Nanobody substitutions against a bacterial BrnT family toxin

Target, the BrnT family toxin: MRFEWDEAKNQRNLAKHKVRFETAVLVFDDAYSLTQRDETTDEEERWITLGSIAPSAVLFVVHTCFEHAGEEVLRIISARAATRPERRAYEEAKQGAKKRHRRHRRHERRGH

Starting binder, a nanobody: EVQLVESGGGLVQAGGSLRLSCVASGISSGLYLMAWYRQPPGNERDWVATIDAFSTYYADSVKGRFTVSRDNAKNTLYLQMNSLEPEDTATYYCWDVLKDIWGQGTLVTVSS

Co-folded model of the target and the binder:
């Protein structure tokens, strides 16, 4: 998997959202990331990945995906911090992906 | 502009099945990052299931019994609920995470 971007967009994104694309690509190492197709444009297929880069940092990353020479290439378009609702959705789904026994021990008093 | 409308709730005996629907109306960018929540009587709203572009995620209490799916041609999110238990009695809500829009809910009552 390789990453690419427009450097001018990277600088604008840093100024606007305080996130560098070099940092944003770390979400793709997150096994608990959530991915959604961005249907707001029909001209190219865009994706949204909601993923963690640190224990308290979840990012919202807009990208494309294509194959070149047998390798997947992701082009980063924009990145920002997840909103509180987006972060909640990420954390809830991550809890559902964990082993049941460990989760039930944390919440046993709820009778699950 | 966008509204989510849940339906399919009702009274069912323990061990029974129901399928809930959540129909998106208005301008839609697709139903990709969506979630089901439920609020038992007198309790807080609990996470049930999440669906993204590739995967589904479930709370431990419903895993193996509930299945979330979507039909984007109909702008509809589904929750198939099997092997229903009295503890599943709640108002069920769908949530469009990125738009931060909730439906009005549909009541499910499971009697023993």
């Amino acid at each position: 998997m390789r990453f690419e971007w427009d450097e001018a967009k990277n600088q604008r994104n840093l100024a606007k959202h305080k996130v560098r694309f070099e940092t944003a690509v770390l979400v793709f190492d997150d096994a608990y990331s959530l991915t959604q197709r961005d249907e707001t444009t029909d001209e190219e297929e865009r994706w949204i990945t909601l993923g963690s880069i640190a224990p308290s940092a979840v990012l919202f990353v807009v990208h494309t995906c294509f194959e070149h020479a047998g390798e997947e290439v992701l082009r980063i378009i924009s990145a920002r911090a997840a909103t509180r609702p987006e972060r909640r959705a990420y954390e809830e789904a991550k809890q559902g992906a964990k082993k049941r026994h460990r989760r039930h021990r944390r919440h046993e008093r709820r009778g699950h | 502009e966008v509204q989510l409308v849940e339906s399919g709730g009702g009274l069912v005996q323990a061990g029974g099945s129901l399928r809930l629907s959540c129909v998106a109306s208005g301008i839609s960018s697709g139903l990709y990052l969506m979630a089901w929540y439920r609020q038992p009587p007198g309790n807080e709203r609990d996470w049930v299931a999440t669906i993204d572009a590739f995967s589904t995620y479930y709370a431990d209490s419903v895993k193996g019994r509930f299945t979330v799916s979507r039909d984007n041609a109909k702008n509809t999110l589904y929750l198939q609920m099997n092997s229903l238990e009295p503890e599943d009695t709640a108002t069920y809500y769908c949530w469009d995470v990125l738009k931060d829009i909730w439906g009005q809910g549909t009541l499910v009552t499971v009697s023993s």

The site combined a strand surface, including target L34 to R37 and F60, with a helical face running from target P85 to A97. The binder's CDR1 and CDR2 lay along the strand, its framework met the helix, and CDR3 reached both. Numbering is sequential along each chain, not by an antibody scheme.

All structures and changes in binding described here were predicted, and none was measured. Each trial modified the incumbent, the best design up to that point.

Trial 1. Per the model, L33F probably impaired recognition of the target severely. In CDR1, binder L33 had packed against target L34 and Q36, with a backbone hydrogen bond to Q36. The variant could not be placed reliably. A larger, rigid ring may have disturbed that backbone fit, and the incumbent stayed.

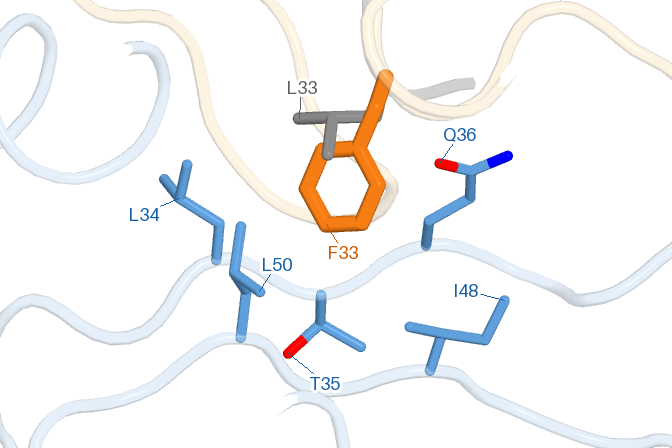
L33F overlaid on the earlier pose near target L34, T35, Q36, I48 and L50, with the old side chain gray, the new one orange and target residues blue. The close-ups each come from a single predicted structure, whose polar contacts are dashed; the description keeps to bonds found in a majority of the models.

Trial 2. The binder was changed by Y57F+Y58R+V97I, and predicted binding fell. In CDR2, Y57 had rested on target L34, A93 and A97, while Y58 only grazed target G96. V97 in CDR3 had met target A89. With no dependable pose, the lost hydroxyl, added charge and extra bulk could not be judged separately. None was kept.

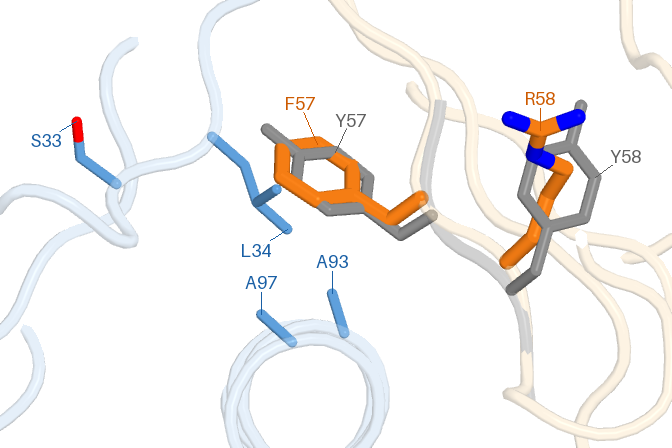
Y57F+Y58R with target S33, L34, A93 and A97.

Trial 3. In our computational screen, F54Y was predicted to weaken binding greatly. Binder F54 in CDR2 had packed against target T35 and W47. Tyrosine adds only a hydroxyl, yet its pose was uncertain, and the old contacts did not explain so large a cost. The incumbent stood.

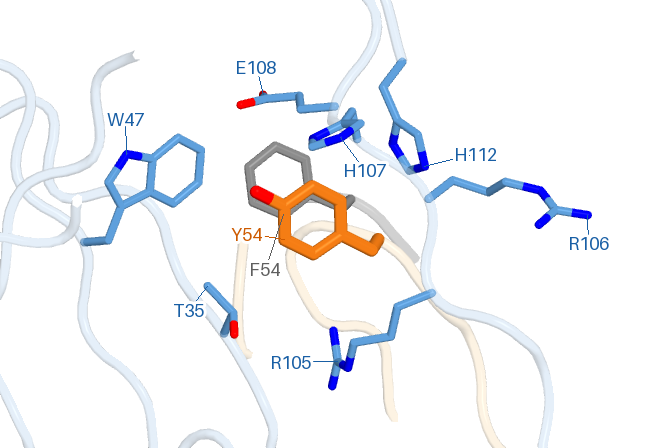
F54Y with target T35, W47 and residues of the C-terminal tail.

Trial 4. With L98I, modelled binding appeared greatly enhanced. Leucine at this CDR3 position had touched target Q36, F60 and E86. Isoleucine kept Q36 and F60, while binder A53 gained packing against target T35. Branching nearer the backbone may have seated the loop better, though the contacts changed little for such a gain. This became the incumbent.

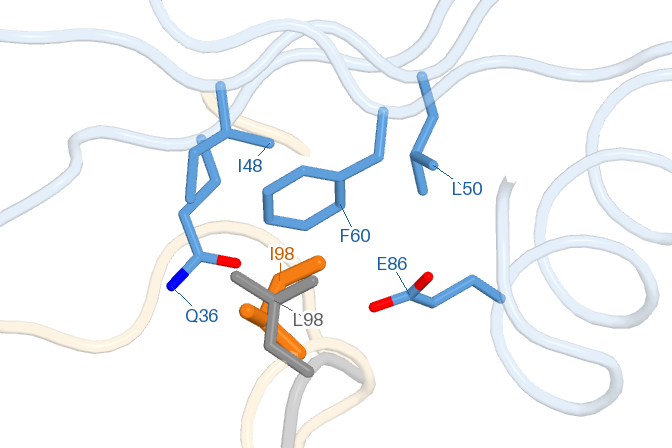
L98I among target Q36, I48, L50, F60 and E86.

Trial 5. S28D+Y32R+Y58N pushed predicted binding upward. In CDR1, Y32 had packed on target Q36 and R37 and hydrogen-bonded to R37. Arginine instead met target D38, T40 and I48, forming a salt bridge with D38. Binder D28 only brushed target T40, and N58, like its predecessor, only brushed target G96. Binder A53 and R70 gained hydrogen bonds to target Q36, while A53 and I98 lost some packing. The charge pairing may have helped, but it was not isolated. All three substitutions were carried forward.

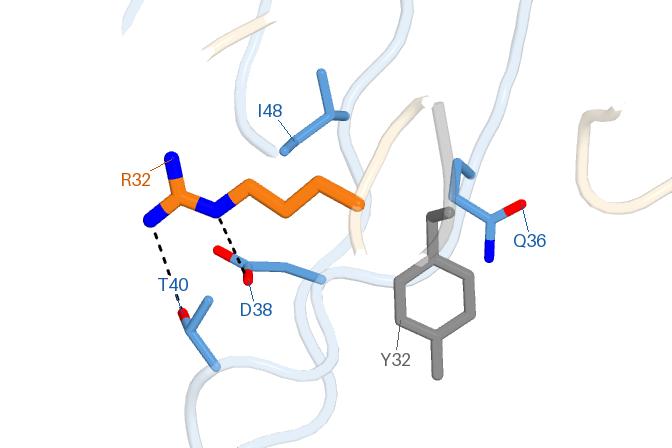
Y32R, with the old binder overlaid on the new pose, near target Q36, D38, T40 and I48.

Trial 6. F54K+S55G rendered the modelled binder stickier toward the target. Lysine kept the packing on target T35 and added hydrogen bonds to the side chain and backbone of target S33. Binder position 55 made no steady contact before or after, though glycine may have let CDR2 bend more easily. The pose shifted, and binder L31 now packed on target R37 and paired with it backbone to backbone. Binder R32 moved to target Q36, giving up its salt bridge, which was evidently dispensable. This variant became the incumbent.

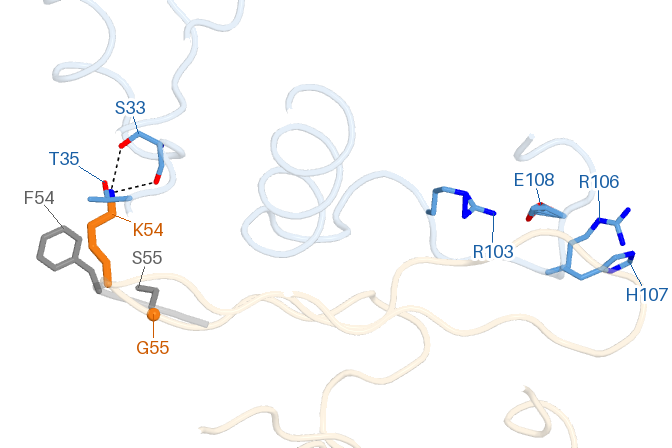
F54K+S55G with target S33, T35 and residues of the C-terminal tail.

Trial 7. Per the model, L31M+D52E+I98L probably impaired recognition sharply. Binder L31 had held target R37, and D52 in CDR2 had packed on target L34 and hydrogen-bonded to the T35 backbone. Binder I98 had by then met target Q36, F60 and E86. No reliable pose emerged. Glutamate may have overreached the hydrogen bond, but the set also reversed the favorable L98I. It was discarded.

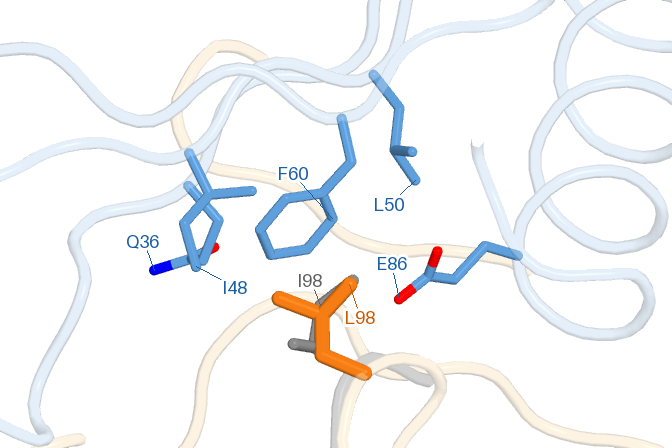
I98L among target Q36, I48, L50, F60 and E86.

Trial 8. The binder was changed by R32F+L33F+A53V, and a steep loss of predicted binding followed. Binder F32 left target Q36 for D38, T40 and I48. F33 spread across target L34, T35, Q36, I48 and L50 but lacked the backbone hydrogen bond to Q36. V53 kept its backbone pairing with target T35 and added packing on T35 and W47. Binder L31 lost target R37. Broader packing apparently could not repay the lost backbone bonds, and the incumbent remained.

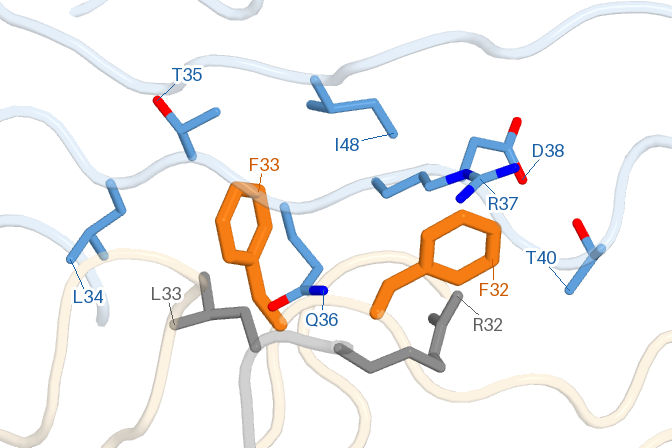
R32F+L33F along target L34 to D38, with T40 and I48.

Trial 9. In our screen, R32N+D52N was predicted to weaken binding greatly. Binder R32 had packed on target Q36, and D52 had bonded to the target T35 backbone. The variant's placement was uncertain. Asparagine keeps aspartate's size but is a weaker hydrogen-bond acceptor, which may have mattered, as may the shortening at position 32. Neither was retained.

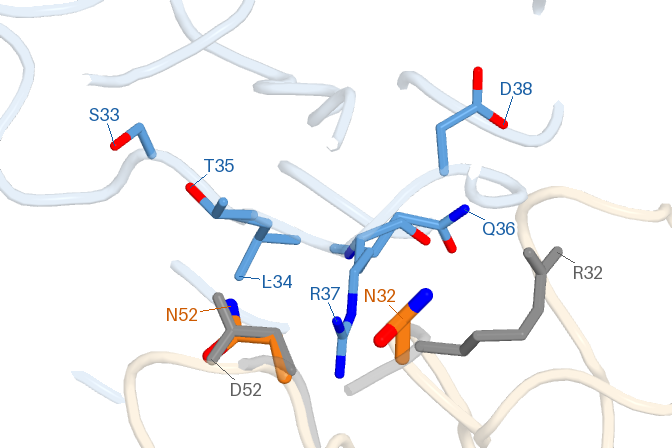
R32N+D52N overlaid on the earlier pose beside target S33 to D38.

Trial 10. In the presence of D52M, computed binding appeared greatly diminished, and the variant was dropped. It had no trustworthy pose. Methionine could in principle pack on target L34 as aspartate had, but it is a poor partner for the T35 backbone. This lone substitution suggested that the polar contact mattered.

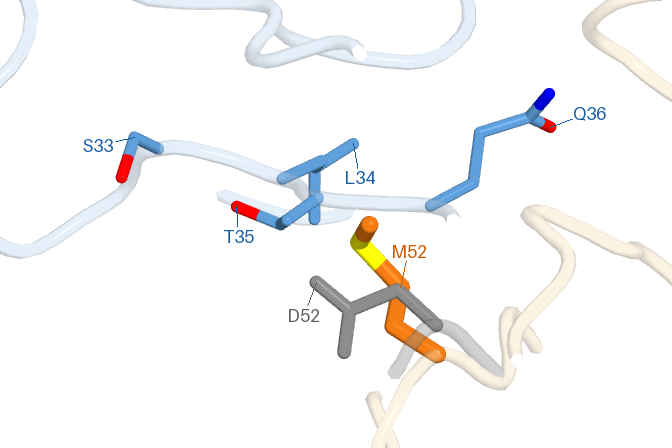
D52M overlaid on the earlier pose beside target S33, L34, T35 and Q36.

Trial 11. L31S+R32Y pushed predicted binding far downward. Binder S31 hydrogen-bonded to target Q36, replacing leucine's packing and backbone pairing with R37. Binder Y32 moved from target Q36 to R37. Binder L33 traded its backbone hydrogen bond to Q36 for packing, and I98 lost target E86. CDR1 seemed to have slipped out of alignment with the strand, and the incumbent was kept.

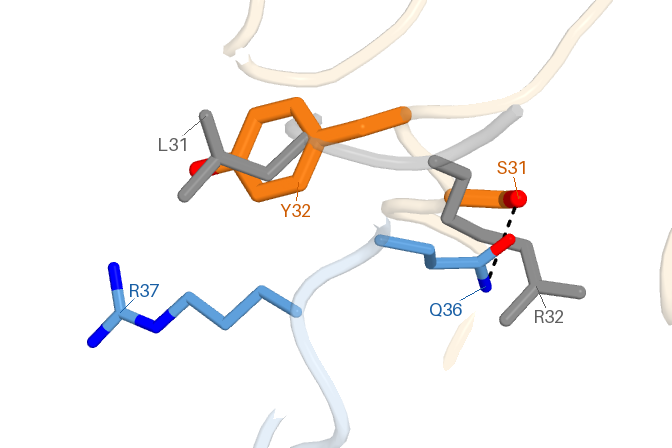
L31S+R32Y, with the old binder overlaid on the new pose, near target Q36 and R37.

Trial 12. V97K rendered the modelled binder far less sticky. Valine had packed against target E86 and A89 on the helix. A lysine might seem a natural partner for E86, but the model found no convincing pose. A long, charged side chain probably fitted poorly where a compact, nonpolar one had sat. Valine stayed.

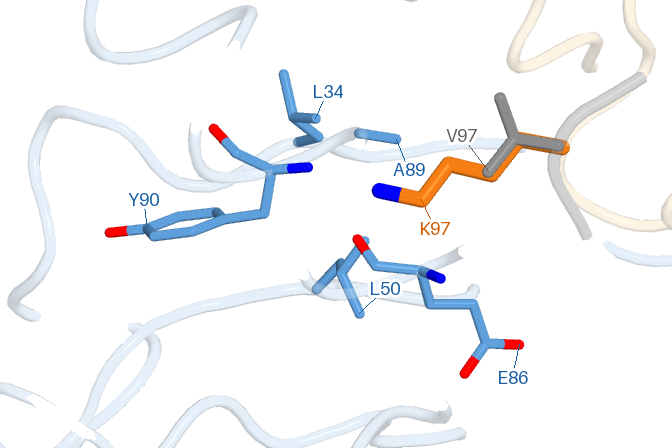
V97K overlaid on the earlier pose near target L34, L50, E86, A89 and Y90.

Trial 13. Per the model, A53V+N58Y+I98L probably impaired recognition severely. Binder V53 kept its backbone pairing with target T35, added packing on T35 and W47, and made a backbone hydrogen bond to Q36. Binder position 58 still only skimmed target G96. L98 kept target F60 and E86 but exchanged Q36 for I48. Meanwhile, binder L31 and R32 lost target R37 and Q36, respectively. Local gains may again have cost CDR1 its grip, and the set was rejected.

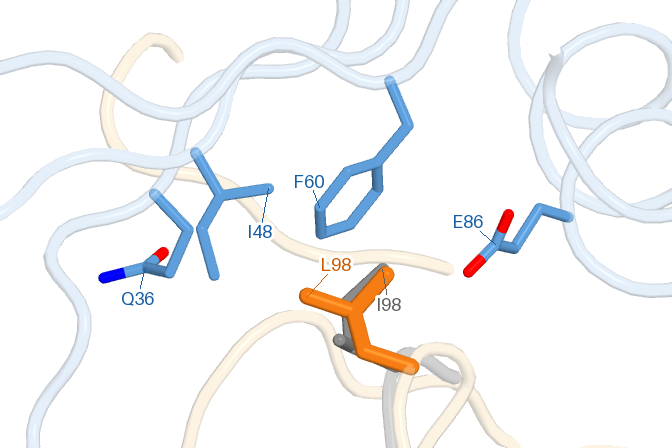
I98L with target Q36, I48, F60 and E86.

Trial 14. The binder was changed by D52I, and predicted binding dropped steeply, with no reliable pose. Isoleucine's side chain cannot replace aspartate's hydrogen bond to the target T35 backbone. Together with the glutamate, asparagine and methionine variants, this suggested that a short, charged acceptor suited the position best. Aspartate remained.

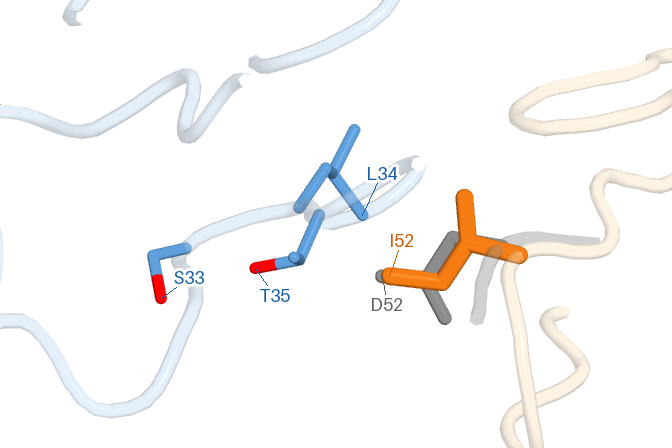
D52I overlaid on the earlier pose beside target S33, L34 and T35.

Trial 15. In our screen, L31D+R32F was predicted to weaken binding. Binder D31 lost the packing and backbone pairing with target R37 and, despite its complementary charge, only grazed R37 and its neighbors. Binder F32 kept target Q36 and added E39, while V97 lost target E86. Loss of the R37 pairing was a plausible cause, though neither substitution was tested alone. The incumbent stood.

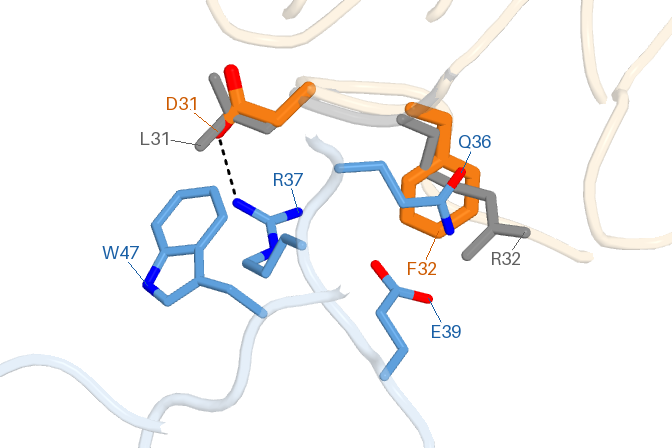
L31D+R32F near target Q36, R37, E39 and W47.

Trial 16. With I98G, modelled binding appeared diminished. Lacking a side chain, glycine lost target F60 and made only glancing contact with Q36 and E86. Binder L33 gained packing on target Q36, and binder R32 left Q36 to hydrogen-bond to the R37 backbone. These adjustments apparently did not replace isoleucine's packing. Since leucine had also fared worse, shape probably mattered as well as bulk. Isoleucine was retained.

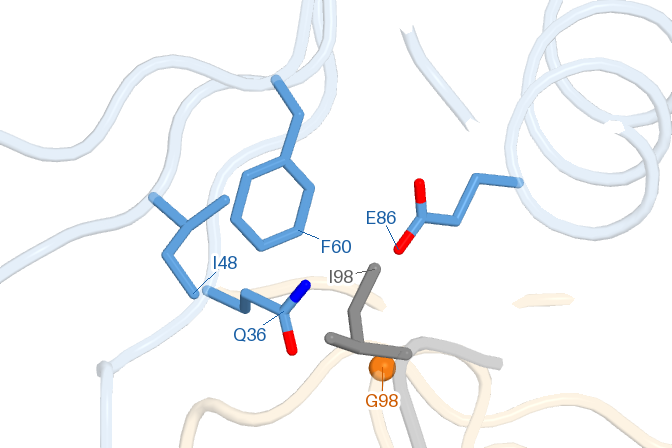
I98G with target Q36, I48, F60 and E86.

The best design was the incumbent from trial 6, carrying S28D+Y32R+F54K+S55G+Y58N+L98I. It had a confidently modelled interface and was predicted to bind far better than the start.

Final sequence: EVQLVESGGGLVQAGGSLRLSCVASGIDSGLRLMAWYRQPPGNERDWVATIDAKGTYNADSVKGRFTVSRDNAKNTLYLQMNSLEPEDTATYYCWDVIKDIWGQGTLVTVSS

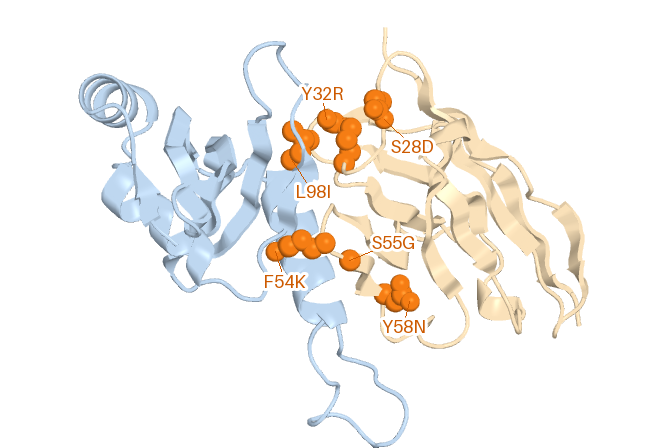
The final complex, with the target pale blue, the binder pale orange and side chains that differ from the start as orange spheres.

The predictions favored a binder that followed the target strand with backbone hydrogen bonds: binder L31 to R37, L33 to Q36 and A53 to T35. In CDR2 they favored aspartate at 52 for the target T35 backbone, and lysine at 54, tested only together with G55, reaching target S33. In CDR3 they favored compact, branched, nonpolar side chains, with V97 against target E86 and A89 and I98 against target Q36, F60 and E86.

Binder Y37, W47, T50, Y57 and W95 covered the helix, and binder D60 and K99 formed salt bridges with target R100 and E39, though none of these was tested alone. The predictions argued against phenylalanine at binder position 33, nonpolar replacements at 52, tyrosine at 54, lysine at 97, and leucine or glycine at 98. More broadly, they disfavored extra packing that came at the expense of backbone hydrogen bonds to the strand.